# Side-chain recognition between a nanobody and a bacterial cation transporter

A helical surface that mixes small nonpolar side chains with charged ones poses a double problem: a binder must cover the hydrocarbon without stranding a charge away from water or a partner. The target here presents such a surface. It is a cation transporter from Pseudomonadota, or possibly one domain of it.

Target sequence: MPYYFNADLPAPLRNHLPGHAQDIYRNAFNVAYSAHAGESRQEEIAHRIAWTAVKRSHVKQADTWMPRDPRPGKMED

Starting nanobody: EVQLLESGGGEVQPGGSLRLSCAASGFTSETLFQSWYRQAPGKQREWVSTIIDDGDTSYAESVKGRFTISRDNAKNTLYLQMSSLRAEDTAVYYCAKIVLYNIRRTGRLVVGMYWGQGTLVTVKP

All structures and binding outcomes here are computed, not measured in the laboratory. Residues are numbered sequentially along each chain, without an antibody numbering scheme.

The target's helices display nonpolar Ile24, Ala28, Val31, Ala32, Ala35, Ile45, Ile49 and Ala53 alongside His36, Arg48 and Arg56, while a loop supplies Glu39 and Arg41. The nanobody meets them with its framework and three binding loops, CDR1 to CDR3. Each step changes the current lead, initially the starting nanobody, and is compared with it.

## Step 1: p.Leu32Ser and p.Arg104Tyr

The predicted effect is strongly negative. In the current lead, CDR1 Leu32 rests on target Ala53, and CDR3 Arg104 lies along target Met75 to Asp77. The variant cannot be placed reliably, so the loss of either interaction is only a possible cause.

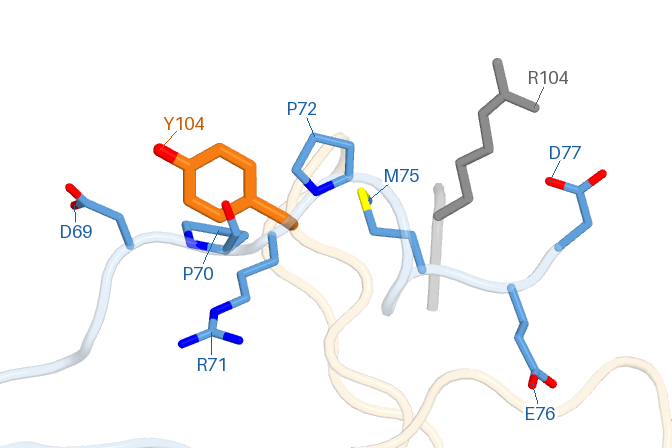
The p.Arg104Tyr change overlaid on the earlier pose near target Met75, Glu76 and Asp77, with the old side chain gray, the new one orange and target residues blue. Only one of the repeated predictions is pictured each time, with dashes for its possible hydrogen bonds; only those that persist from model to model count as bonds in the text.

## Step 2: p.Thr28Glu and p.Asn102Arg

Predicted binding is improved, and both changes are carried forward. In CDR3, Asn102 touches target Met75 and shares a backbone hydrogen bond with target Glu76, whereas the longer Arg102 meets target Pro70. CDR1 position 28 goes from grazing the target's tail to having no stable partner. These contacts do not clearly explain the gain.

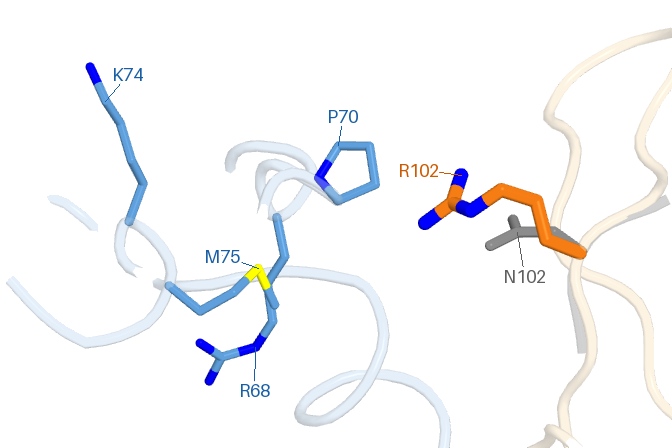
The p.Asn102Arg change beside target Arg68, Pro70, Lys74 and Met75.

## Step 3: p.Ile52Phe and p.Ser58Thr

This CDR2 pair is predicted to be helpful and joins the current lead. Where Ile52 reaches only target Ile49, the broader phenyl ring also covers target Ile45 and Arg48. Thr58 forms a hydrogen bond to target Glu39, replacing serine's glancing contacts. Either gain may outweigh the loss of a salt bridge between binder Asp56 and target Arg41.

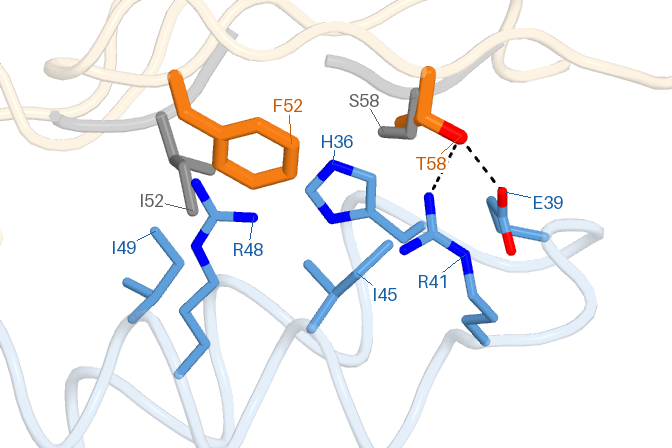
The p.Ile52Phe and p.Ser58Thr changes with target Glu39, Ile45, Arg48 and Ile49.

## Step 4: p.Thr58Gly and p.Arg104Ser

By the model, this variant is less likely to bind. Gly58 has no hydroxyl to offer target Glu39, and Ser104 loses arginine's contact with target Asp77. Glycine may also loosen CDR2, but these effects cannot be separated.

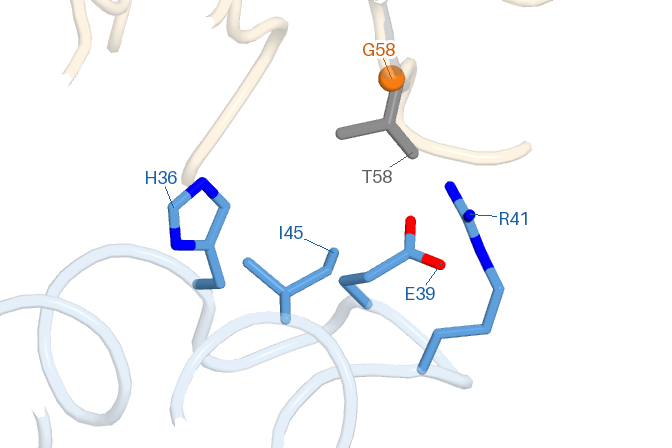
The p.Thr58Gly change near target His36, Glu39, Arg41 and Ile45.

## Step 5: p.Asp56Tyr, p.Thr58His and p.Arg104Asn

Predicted binding is sharply reduced. In CDR2, Tyr56 lies against target Arg48 but cannot reproduce aspartate's salt bridge, and His58 trades the bond to target Glu39 for contact with target Arg41 and Ile45. Asn104 only skims the target's tail. Poorer charge pairing is a plausible explanation.

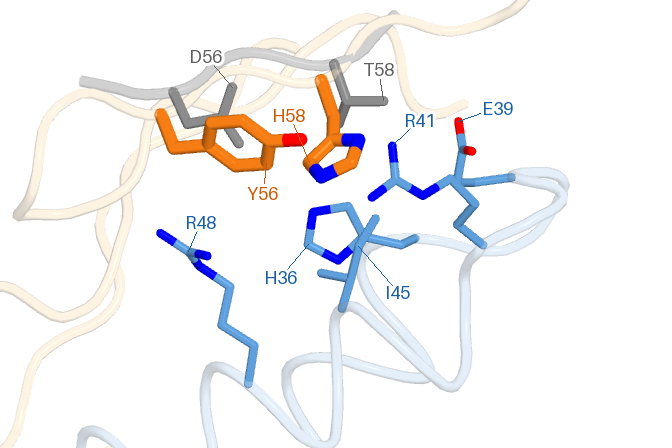
The p.Thr58His and p.Asp56Tyr changes among target Glu39, Arg41, Ile45 and Arg48.

## Step 6: p.Thr58Val and p.Leu100Tyr

The pair has a negative predicted effect. Val58 resembles threonine in shape but cannot hydrogen-bond to target Glu39. In CDR3, Tyr100 gains a hydrogen bond to target Arg56 while giving up leucine's contact with target Ala53, and binder Arg108 loses its salt bridge to target Asp23. The new bond apparently fails to offset the losses.

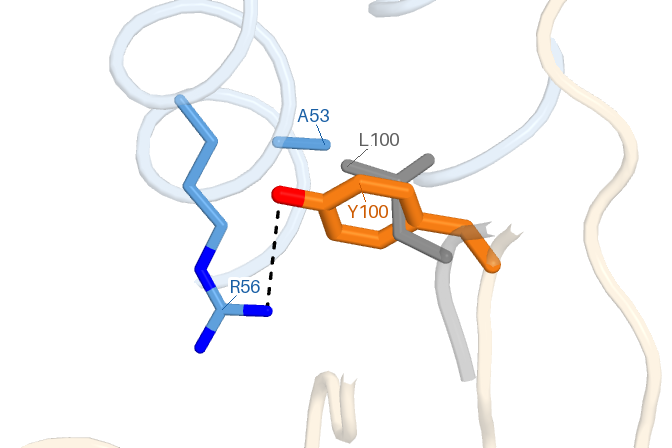
The p.Leu100Tyr change beside target Ala53 and Arg56.

## Step 7: p.Leu100Gly and p.Val111Met

These CDR3 changes are predicted to be very harmful. In the current lead, Leu100 covers target Ala53 and Arg56, and Val111 fits against target Asn27, Ala28 and Val31. The variant's pose is uncertain, but glycine may leave a gap, and methionine may be too long for valine's place.

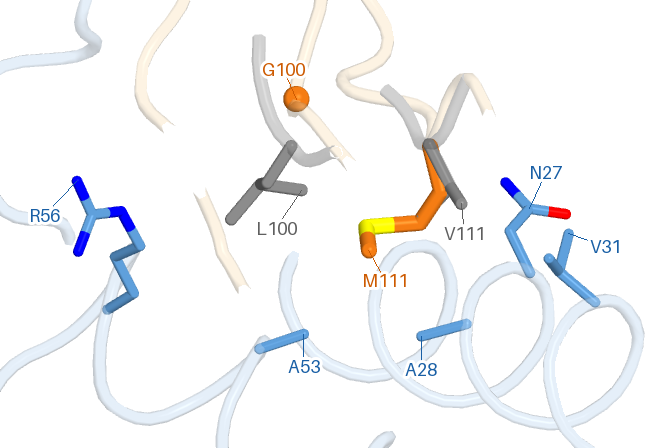
The p.Val111Met and p.Leu100Gly changes with target Asn27, Ala28, Val31, Ala53 and Arg56.

## Step 8: p.Asp53Ser and p.Val111Lys

The model makes this variant far less likely to bind, and finds no dependable pose. Serine removes the charge that pairs CDR2 Asp53 with target Arg56. Lysine would bring a charge to the largely nonpolar patch around target Ala28 and Val31, where shedding water is probably costly.

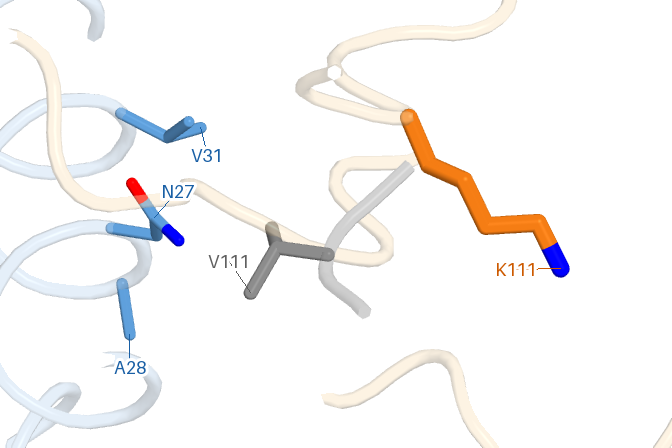
The p.Val111Lys change overlaid on the earlier pose, against target Asn27, Ala28 and Val31.

## Step 9: p.Phe33Ser, p.Asp56Glu and p.Leu109Trp

Predicted binding is essentially unchanged, so the current lead stays. CDR1 Phe33 spans target Ala32, Ala35, His36 and Ile49, of which serine keeps only Ile49. Binder Glu56 preserves the salt bridge to target Arg48, and CDR3 Trp109 reaches target Ile24 as well as Ser57. Either the phenyl ring is dispensable or the other changes compensate.

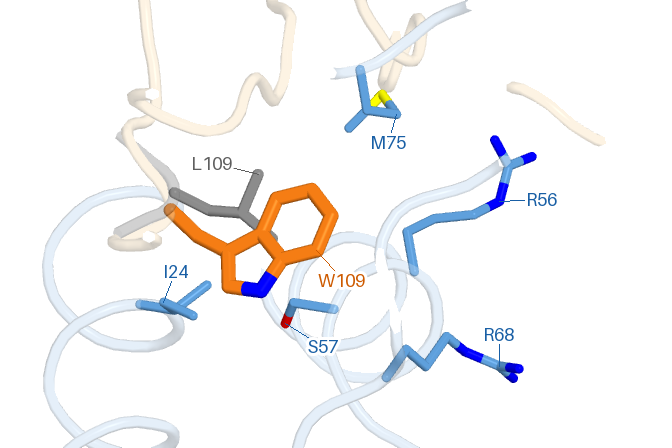
The p.Leu109Trp change near target Ile24, Arg56 and Ser57.

## Step 10: p.Glu30Gln, p.Leu32Glu and p.Thr106Glu

A large negative effect is predicted, with no trustworthy pose. CDR1 loses the charge that pairs Glu30 with target Arg56, and gains a carboxylate where Leu32 meets nonpolar target Ile49 and Ala53. Both look chemically unfavorable. The role of CDR3 Thr106, which only brushes target Asp77, is unclear.

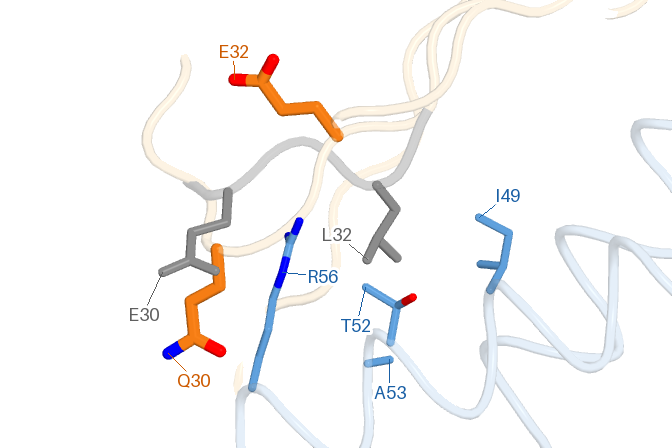
The p.Leu32Glu and p.Glu30Gln changes overlaid on the earlier pose, with target Ile49, Thr52, Ala53 and Arg56.

## Step 11: p.Phe33Ser and p.Leu109Ser

This pair is predicted to be harmless but is not carried forward. Ser33 again retains only target Ile49, while binder position 109 shifts from target Ser57 to Ile24. A similar result with either tryptophan or serine at 109 suggests that neither position needs bulk.

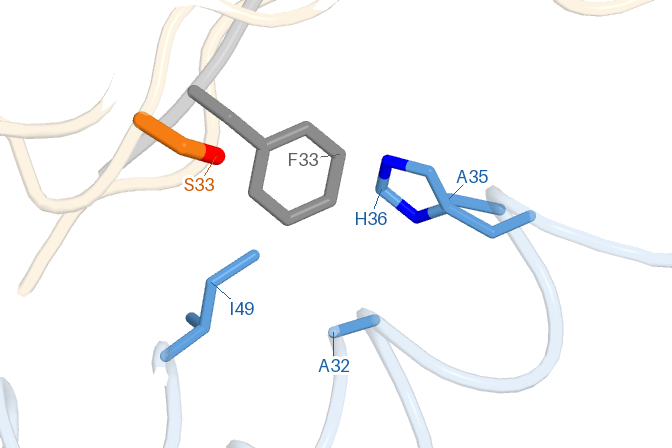
The p.Phe33Ser change facing target Ala32, Ala35, His36 and Ile49.

## Step 12: p.Glu28Thr, p.Phe33Ala and p.Met113Ile

The predicted effect is positive, and this variant becomes the current lead. CDR3 Ile113 settles against target Val31, which methionine scarcely reaches. Ala33 keeps only target Ile49, framework Trp47 gains a hydrogen bond to target His36, and the restored Thr28 has no steady partner. A closer fit may explain the gain, though no single change can be credited. The bond from binder Thr58 to target Glu39 disappears, as in steps 9 and 11, so it seems inessential.

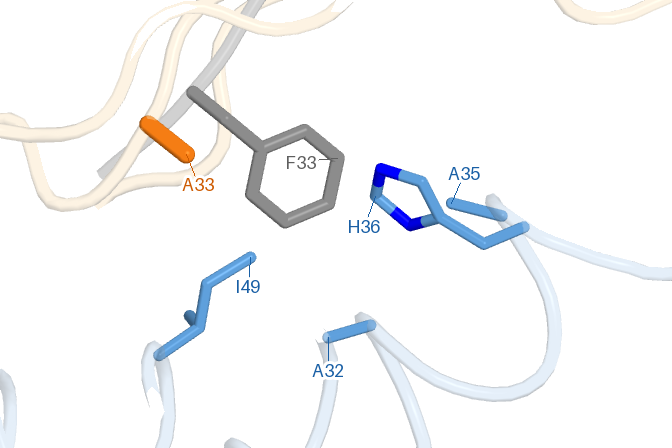
The p.Phe33Ala change facing target Ala32, Ala35, His36 and Ile49.

## Step 13: p.Glu30Ile and p.Val111Trp

Predicted binding is greatly reduced, and the variant has no convincing placement. Isoleucine cannot maintain the salt bridge from binder Glu30 to target Arg56. Val111 sits close enough to make a backbone hydrogen bond to target Asn27, so a bulky indole may well crowd that helix.

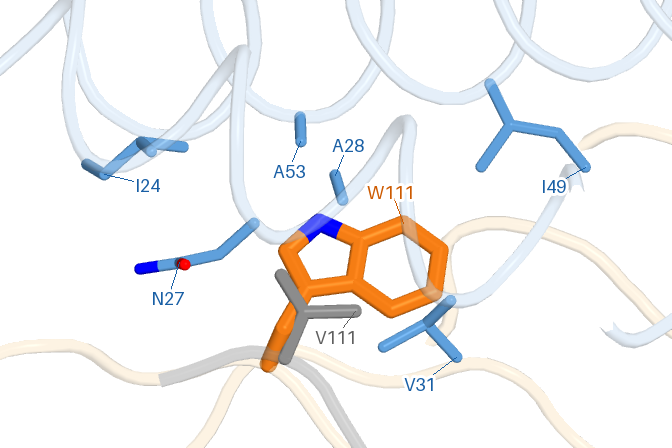
The p.Val111Trp change near target Ile24, Asn27, Ala28 and Val31.

## Step 14: p.Thr31Ile and p.Val110Leu

The predicted effect is about neutral, and neither change is kept. Before and after, CDR1 position 31 only grazes target Arg56, as CDR3 position 110 does target Asn27. Extra hydrocarbon probably has little to engage at these margins.

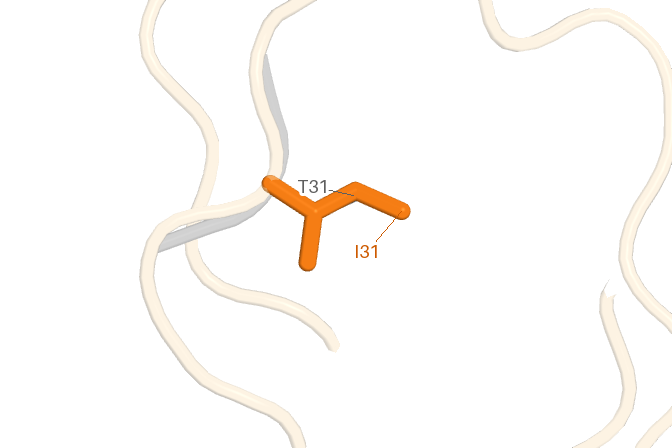
The p.Thr31Ile change, with no target residue near enough to draw.

## Step 15: p.Phe52Asp and p.Asp53Tyr

By the model, the variant is about as likely to bind as the current lead, which stays. Asp52 replaces the ring's broad contact with a salt bridge to target Arg48, while binder Asp54 loses its own bridge there. Tyr53 exchanges a salt bridge to target Arg56 for a hydrogen bond and close contact. The arginines seem to accept either kind of partner, although a gain could be masking a loss.

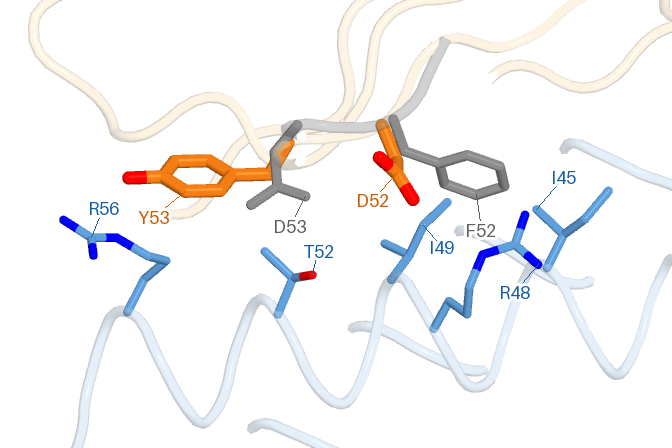
The p.Asp53Tyr and p.Phe52Asp changes with target Ile45, Arg48, Ile49, Thr52 and Arg56.

## Step 16: p.Leu32Asn, p.Leu109Gln and p.Ile113Val

Together these changes are predicted to be severely harmful. Asn32 stays against target Thr52 and Ala53 but swaps nonpolar contact with target Ile49 for a hydrogen bond to its backbone. Gln109 moves from target Ile24 to Ser57, and Val113 still meets target Val31. Binder Tyr37 and Thr50 lose their hydrogen bonds to target Ala35 and His36. Polarity at position 32 is a reasonable suspect, given steps 1 and 10.

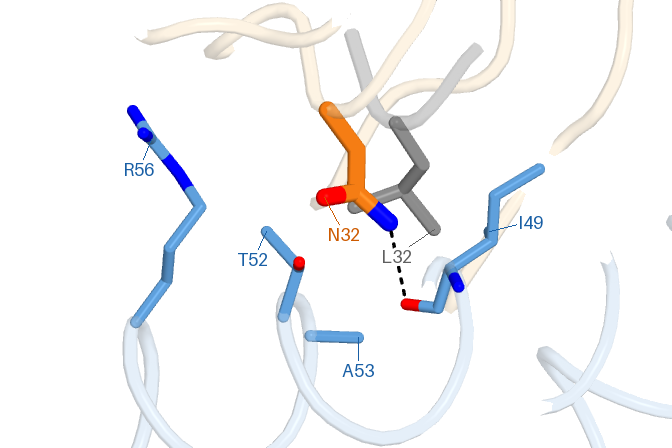
The p.Leu32Asn change beside target Ile49, Thr52, Ala53 and Arg56.

## The resulting design

The best design is that of step 12, carrying p.Phe33Ala, p.Ile52Phe, p.Ser58Thr, p.Asn102Arg and p.Met113Ile. Its predicted binding is much improved over the start, and its interface is modelled with moderate confidence.

Final nanobody: EVQLLESGGGEVQPGGSLRLSCAASGFTSETLAQSWYRQAPGKQREWVSTIFDDGDTTYAESVKGRFTISRDNAKNTLYLQMSSLRAEDTAVYYCAKIVLYRIRRTGRLVVGIYWGQGTLVTVKP

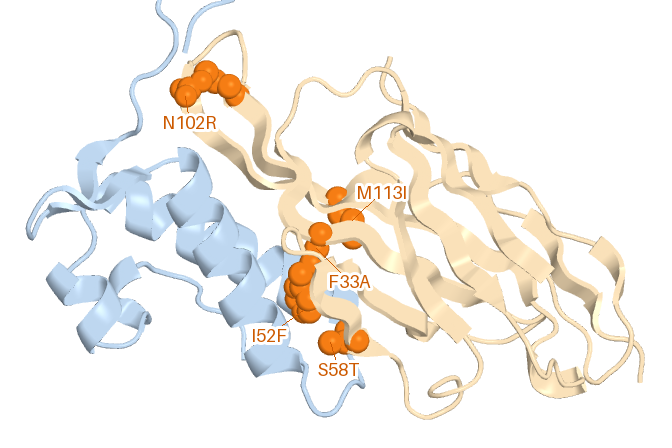
The final complex, with the target pale blue, the binder pale orange and side chains that differ from the start as orange spheres.

## What this target wants from a binder

The predictions favor moderately sized aliphatic side chains on the helices: binder Leu32 against target Ile49 and Ala53, and binder Ile98, Val111 and Ile113 around target Val31. Binder position 33 can be small, while 31, 109 and 110 appear permissive.

Around this core, the favored design pairs binder Glu30 and Asp53 with target Arg56, which binder Leu100 also touches, and binder Asp54 and Asp56 with target Arg48. Binder Tyr37, Trp47 and Thr50 supply hydrogen bonds at target Ala35 and His36. In CDR2, Phe52 with Asp53 fares about as well as Asp52 with Tyr53, and threonine is preferred at 58 for reasons the contacts leave unclear.

The predictions disfavor variants that make binder position 32 polar, enlarge Val111, replace Leu100 or remove the charge at binder position 30 or 56. Since every change comes with others, each of these preferences remains an inference.